The target is the regulatory protein RecX from Microbacterium.

Target sequence: MARTHAPTAGWDDSGSVDEEGLRNVLVRKLRSKQLSSAEARTLLRGSGASEAQISNLVDEFEERRYLDDQTLADHIVRAGIERKGQGRVVIGRTLRQRGIASELIDQALAAVEDDDFEHALAFAEGKARSLIRYDDETALRRLTGQLARRGYSGQISRNAATRALREARHAAGGGGVGVRFVDSD

Starting minibinder sequence: SVSFEDEEEEAADREADRRAENGEDPEADRMMMEFLKENLRAAGVPTEGKTLKQLVNDLLDLPLQ

Modelled complex:
Amino acid sequence: MARTHAPTAGWDDSGSVDEEGLRNVLVRKLRSKQLSSAEARTLLRGSGASEAQISNLVDEFEERRYLDDQTLADHIVRAGIERKGQGRVVIGRTLRQRGIASELIDQALAAVEDDDFEHALAFAEGKARSLIRYDDETALRRLTGQLARRGYSGQISRNAATRALREARHAAGGGGVGVRFVDSD
Amino acid sequence: SVSFEDEEEEAADREADRRAENGEDPEADRMMMEFLKENLRAAGVPTEGKTLKQLVNDLLDLPLQ
Repeated sequence: MARTHAPTAGWDDSGSVDEEGLRNVLVRKLRSKQLSSAEARTLLRGSGASEAQISNLVDEFEERRYLDDQTLADHIVRAGIERKGQGRVVIGRTLRQRGIASELIDQALAAVEDDDFEHALAFAEGKARSLIRYDDETALRRLTGQLARRGYSGQISRNAATRALREARHAAGGGGVGVRFVDSD
Repeated sequence: SVSFEDEEEEAADREADRRAENGEDPEADRMMMEFLKENLRAAGVPTEGKTLKQLVNDLLDLPLQ
């Protein structure tokens, strides 16, 4: 007789799901998306795994480097900075939402603060050209707000926005490059 | 997968800009005013009696270094 009292397919009275089925769920998910260990535990729990099964599978996958929170954190930080122009606050939130342990978050974010102004300025320079068509107050408000929403501190946001707009305004209104050089001796 | 992510961020920025223009962030305005005055004073530019618009114009007019 099939296990009609545990009516989910493959279940028994112990509440355990077949471990090979659980492994296949995790492998299939990892093919489409990199997971943190916490996310893998949540996926397995939602699939009916016992806590013992979860520990065993997560440990196995960590040993094989199929789960690697440090590598995942590095990818998130790199993508946040290089592709999305994000600052530490937003990157940190993403790392927490992905279940990365706070110690790894602190480590991954340490270098971001050292370079935060340079990252903010790079983003601001990319946006400034389209903003100088507005009056100066509107342009500064918008650019500062855009930086803040990307996770830069208020001070970094205001400084980077100001510098980018000054440079863009001078380039557009000065009739040339702001080269100071020997010509102005 | 990359280009439409940029478009979503631009749409979110436009919406947030619309709300800010409606005066919905007085703390940001206060911090901006304070920032402008500090920088202009350090550069030797008078700040008394000036509107936010005037202070921004003055700051963006400062010579580049």

All structures and binding effects described here are computed rather than measured, and the predictions may be mistaken.

The first variant combines the binder mutations E10→A, E21→Y and D29→Y. By the score it is far inferior to the starting design, which remains the reference. In that design, E10 and E21 on binder helix 1 form salt bridges with target K127 and R142, respectively, and D29 on helix 2 forms one with target R141. Neither alanine nor tyrosine supplies the negative charge that these pairings need. The variant cannot be placed on the target with confidence, so its new contacts are unknown. Loss of charge complementarity is a plausible cause, although it cannot be assigned to any one position.

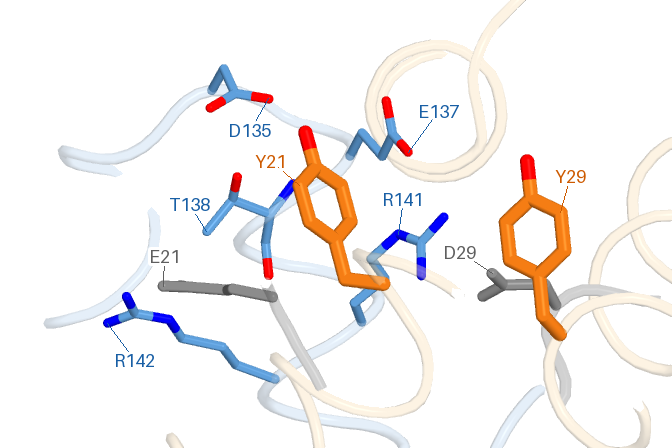
Binder mutations E21→Y and D29→Y, laid onto the earlier design's pose near target E137, T138, R141 and R142, with old side chains in gray, new ones in orange and target residues in blue. Only one of the repeated predictions is pictured each time, with dashes for its possible hydrogen bonds; the discussion ignores those that don't recur across predictions.

The next variant carries A16→S, M31→N and D61→A, and it is superior by the score. On binder helix 1, A16 rests against target R149, whereas serine only grazes G145, Q146 and R149. On helix 2, M31 packs against target R158, which the shorter asparagine hardly reaches. On helix 3, D61 has a marginal contact with target H170, and alanine has no persistent one. Elsewhere, target R149 gains a salt bridge from binder E9 and packing from A12 but loses its bridge to D17, while binder L60 loses its packing on target R169. Since the mutated residues form no substantial new contact, the benefit may lie in how helix 1 settles around R149. All three mutations are carried into the new reference.

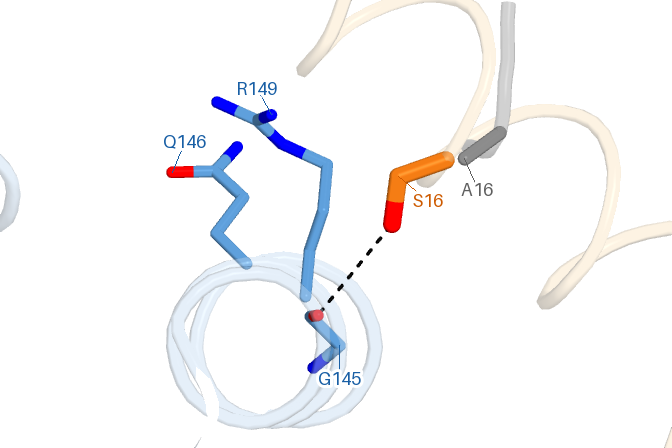
Binder mutation A16→S beside target G145, Q146 and R149.

With D13→W, L60→W and L64→A, the variant is far inferior to the reference by the score. Binder D13, on helix 1, forms salt bridges with target K127, R149 and R150 and packs against Q146. Tryptophan lies against R149 and R150 but cannot balance their charge. At the end of helix 3, binder L60 sits among target D136, T162, L165 and R166, and the bulkier tryptophan exchanges T162 for R169. In the binder's tail, L64 covers target R166, E167 and H170, while alanine merely brushes R166.

The binder also shifts. Its S16 and F35 gain packing on target R149 and Q155, respectively, but E9 and A12 lose R149, and V56 loses E137. Lost charge pairing, added bulk and reduced tail contact could each contribute.

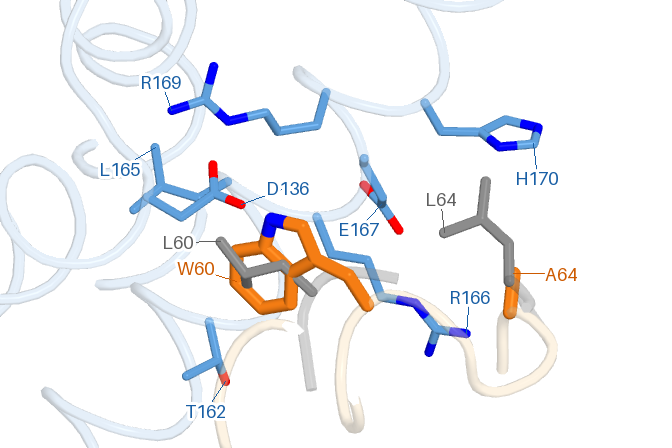
Binder mutations L60→W and L64→A with target D136, T162, L165, R166, E167, R169 and H170.

The single mutation D17→R gives a variant that is inferior by the score. In the reference, D17 on binder helix 1 packs against target R142, forms a salt bridge with it and hydrogen-bonds to target Q146. Arginine loses these interactions and brings a positive charge close to R142. Replacing attraction with repulsion is the likely explanation, suggesting that this position suits an acidic side chain.

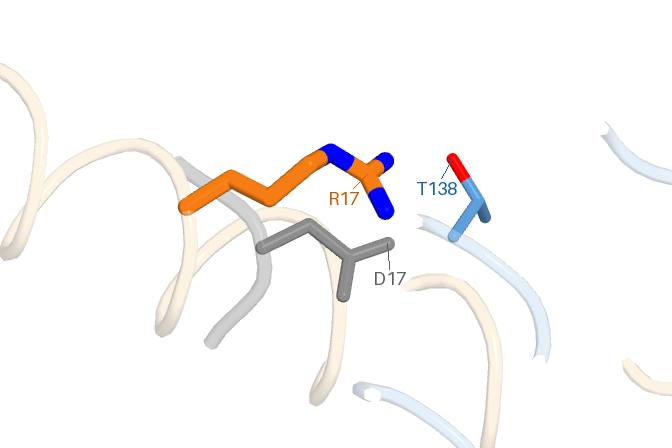
Binder mutation D17→R near target T138, with the old binder laid onto the new pose.

The combination E9→Q, D17→S and D29→W proves far inferior by the score. Binder E9, on helix 1, forms salt bridges with target R149 and R150, whereas glutamine, similar in size but neutral, holds no lasting contact. Serine at binder position 17 only skims target R142 and lacks the aspartate's salt bridge and its hydrogen bond to Q146. Tryptophan at position 29 gives up the bridge to target R141 and finds no other partner. The binder moves, losing the packing of A12 on target R149 and of D13 on Q146, as well as the hydrogen bond from the L62 backbone to R166. As in the first variant, removing several acids together appears poorly tolerated by this arginine-rich surface.

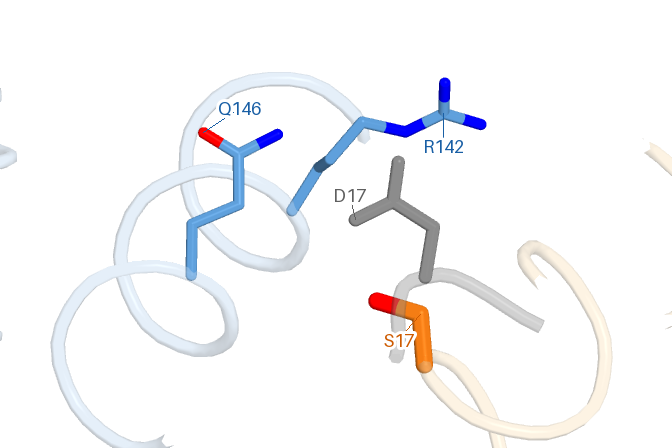
Binder mutation D17→S with target R142 and Q146.

A variant bearing L36→V, L59→F and L62→N is also far inferior by the score. L36 on binder helix 2 makes only glancing contact with target L140, and valine makes none that persists. On helix 3, phenylalanine keeps the packing of L59 on target T162 and adds packing and a backbone hydrogen bond to R166. In the binder's tail, however, both N62 and the neighboring P63 lose the backbone hydrogen bonds to R166 seen in the reference. The larger ring or the polar asparagine may disturb the tail, and β-branched valine is less favorable in a helix than leucine, but these possibilities are not separated here.

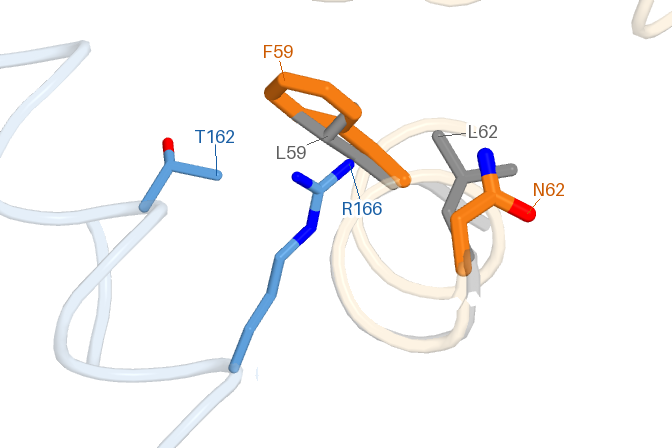
Binder mutations L59→F and L62→N with target T162 and R166.

The mutation L36→A, made alone, is superior by the score, and this variant becomes the reference. Alanine gives up the leucine's faint contact with target L140 and has no stable target contact of its own. The gain appears on helix 1, where binder D13 acquires a salt bridge with target R142. A small side chain that favors helix formation may let the binder's helices settle differently, so the effect is probably indirect. Valine also lacks the L140 contact, but its companion mutations prevent a direct comparison with alanine.

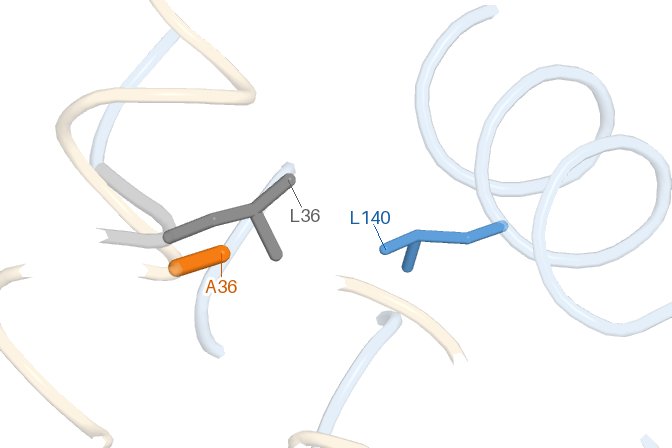
Binder mutation L36→A near target L140.

Together, S1→G, E21→K and N57→T leave the design about level with the reference by the score, and they are not retained. Binder position 1 has no consistent target contact as either serine or glycine. E21, which pairs with target R142 in the starting design, no longer engages the target in this reference, and neither does lysine. That may explain why a charge reversal is tolerated here but not at position 17. On helix 3, binder N57 forms hydrogen bonds with target R169, including through the backbone, while threonine hydrogen-bonds to target D136 instead.

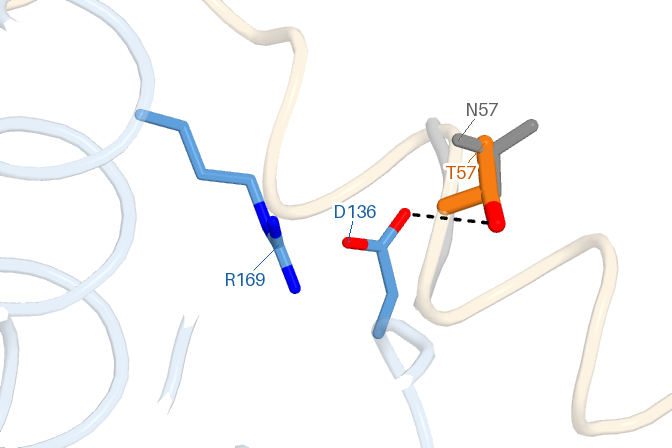
Binder mutation N57→T with target D136 and R169.

The variant with E9→R, D13→T and L60→V is inferior by the score. In the current reference, binder E9 packs against target Q146 and pairs with R149. Binder D13 packs on target R142, bridges R142 and R149, and hydrogen-bonds to Q146. Neither R9 nor T13 maintains a target contact. Valine at position 60 keeps the leucine's packing on target D136 and L165 but trades T162 for R169. The binder is displaced, and its A12, D17 and A20 lose their interactions with target R149, R142 and R141, respectively. Helix 1 thus largely disengages, probably because of the lost negative charge, although the smaller residue at position 60 may add to the effect.

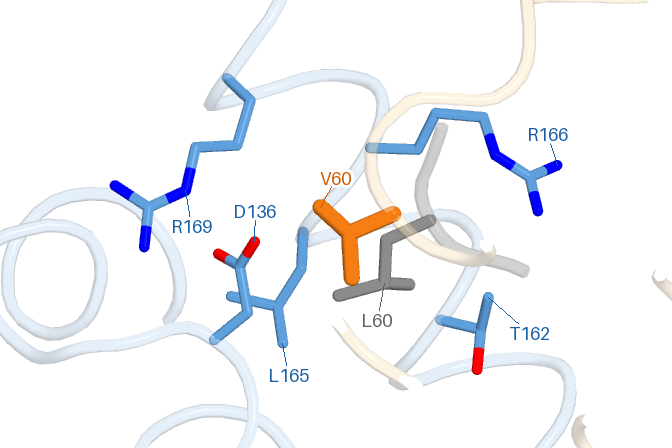
Binder mutation L60→V with target D136, T162, L165, R166 and R169.

By the score, R14→Q, S16→A and L62→V together are roughly equal to the reference, which is kept. On binder helix 1, position 14 only grazes target R142 with either side chain, and position 16 likewise only grazes R141. In the tail, valine packs against target R166 as leucine does, so a smaller hydrophobic residue seems adequate there. Because this variant restores the original A16 without evident cost, the serine may not be essential to the earlier improvement.

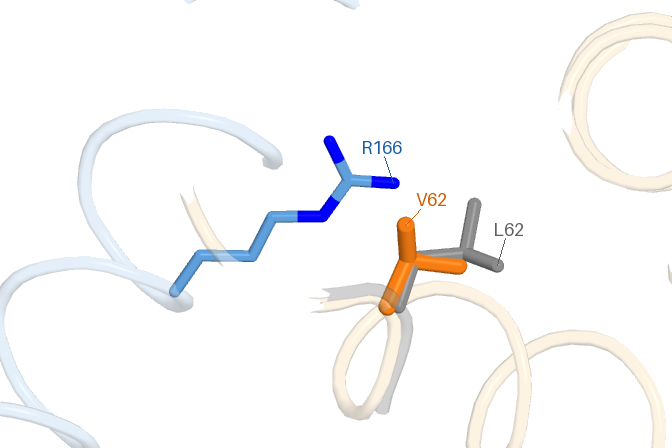
Binder mutation L62→V beside target R166.

Introducing E9→L, F35→V and K53→Y yields a variant that is far inferior by the score. No reliable placement on the target is obtained, so only the reference contacts can be described. Leucine removes the charge with which binder E9 pairs with target R149. On helix 2, the ring of F35 spans target R158, N159 and T162, a surface that valine is probably too small to cover. K53 on helix 3 lies only loosely against target D135 and E137. The mutations at positions 9 and 35 are the more likely causes, but none is isolated.

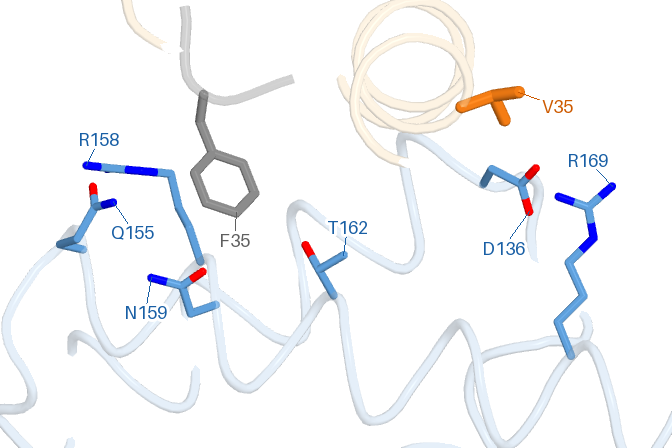
Binder mutation F35→V, laid onto the earlier design's pose, with target D136, Q155, R158, N159, T162 and R169.

The mutations A12→G, D13→G and F35→T make the design inferior by the score. Both glycines lack steady target contacts, which removes the packing of binder A12 on target R149 and the interactions of D13 with R142, Q146 and R149. Adjacent glycines would also be expected to destabilize helix 1. Threonine at position 35 packs on and hydrogen-bonds to target R158 but does not reach N159 or T162. As the binder repositions, its N31 and M32 gain packing on target R158 and R141, respectively, while E9 loses Q146 and R149 and D17 loses its bridge to R142. The new helix 2 contacts apparently do not make up for these losses.

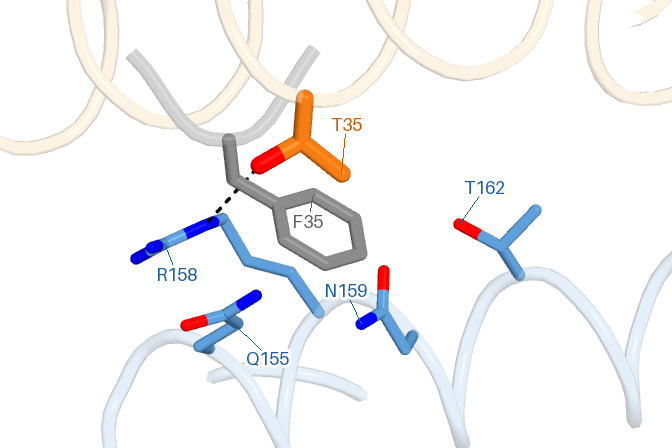
Binder mutation F35→T with target Q155, R158, N159 and T162.

On its own, L60→E is far inferior by the score. Binder L60 packs against target D136, T162 and L165, and with glutamate the complex has no dependable predicted arrangement. Glutamate would presumably place a charge against the nonpolar L165 and close to the like-charged D136. Although target R166 and R169 are nearby, this site appears to call for hydrophobic packing, in contrast to the surface facing helix 1.

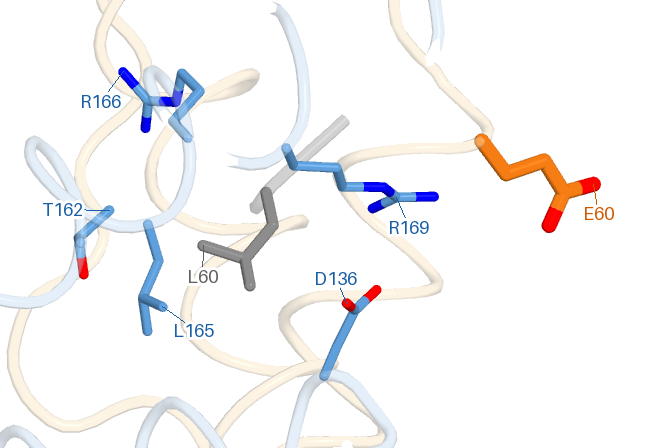
Binder mutation L60→E, laid onto the earlier design's pose, with target D136, T162, L165, R166 and R169.

A variant combining D17→S, F35→L and L52→I is far inferior by the score and cannot be confidently positioned on the target. Serine removes the charge needed for the salt bridge between binder D17 and target R142. Leucine at position 35 remains hydrophobic but lacks the flat ring that lies on target R158, N159 and T162. On helix 3, binder L52 packs against target E137, and isoleucine changes the branching of that side chain. The result agrees with the other mutations at positions 17 and 35, but it does not show whether either leucine or isoleucine would be tolerated alone.

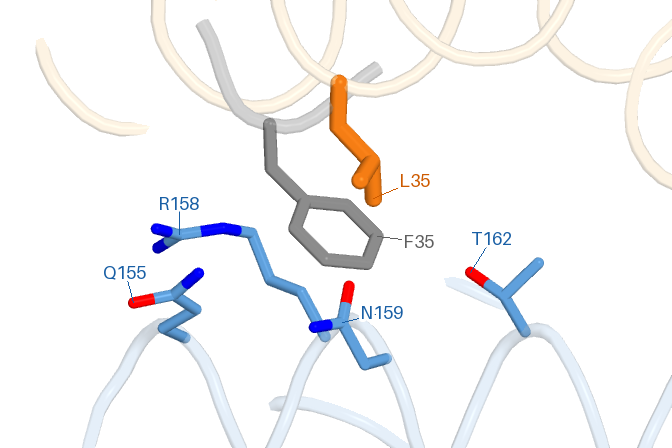
Binder mutation F35→L with target Q155, R158, N159 and T162.

Tested alone, N57→T is essentially indistinguishable from the reference by the score and is not adopted. As in the earlier combination, the hydrogen bonds between binder N57 and target R169 give way to one between threonine and target D136. The two polar arrangements appear interchangeable at this position on helix 3.

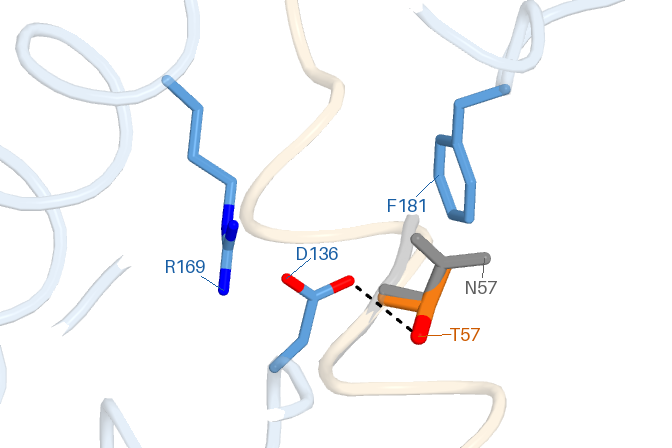
Binder mutation N57→T with target D136, R169 and F181.

The best design overall carries A16→S, M31→N, L36→A and D61→A. It is superior to the starting design by the score, and its interface is predicted with confidence.

Final minibinder sequence: SVSFEDEEEEAADRESDRRAENGEDPEADRNMMEFAKENLRAAGVPTEGKTLKQLVNDLLALPLQ

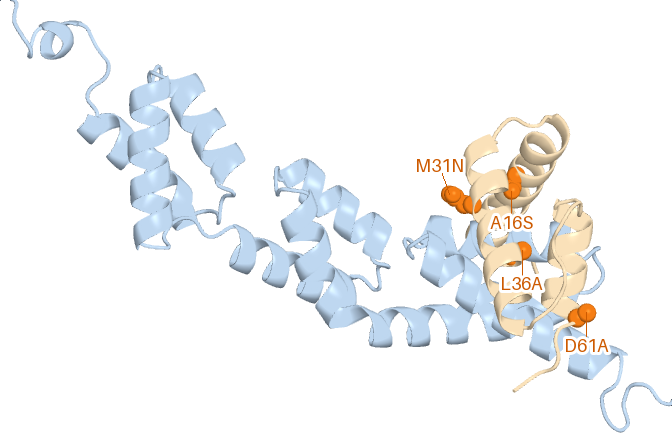
The final complex, with the target in pale blue, the binder in pale orange and the side chains that differ from the starting design as orange spheres.

The predictions favor a binder that meets target R141, R142 and R149 with acidic side chains. In the final design, binder E9 and D13 pair with R149, E10, D13 and D17 with R142, and D29 with R141, while the small A12 and A20 pack against R149 and R141. Only D17 is tested in isolation, so the case for the other acids rests on contacts and combined mutations.

The neighboring target surface is predicted to prefer hydrophobic side chains. Binder M32 lies on target L140, T144 and R158, the aromatic F35 on R158, N159 and T162, and L52, V56, L59 and L60 along D136, E137, L140, T162 and L165. In the tail, L62 and L64 cover target R166, with L64 extending to E167 and H170. Alanine is favored over leucine at binder position 36, position 57 accepts asparagine or threonine, and positions 1, 14, 16 and 21 appear permissive. The predictions argue most directly against a positive charge at position 17 and a negative charge at position 60. With less certainty, they also disfavor neutralizing the paired acids, shrinking F35, changing the size of L60 and loosening the tail's contact with target R166.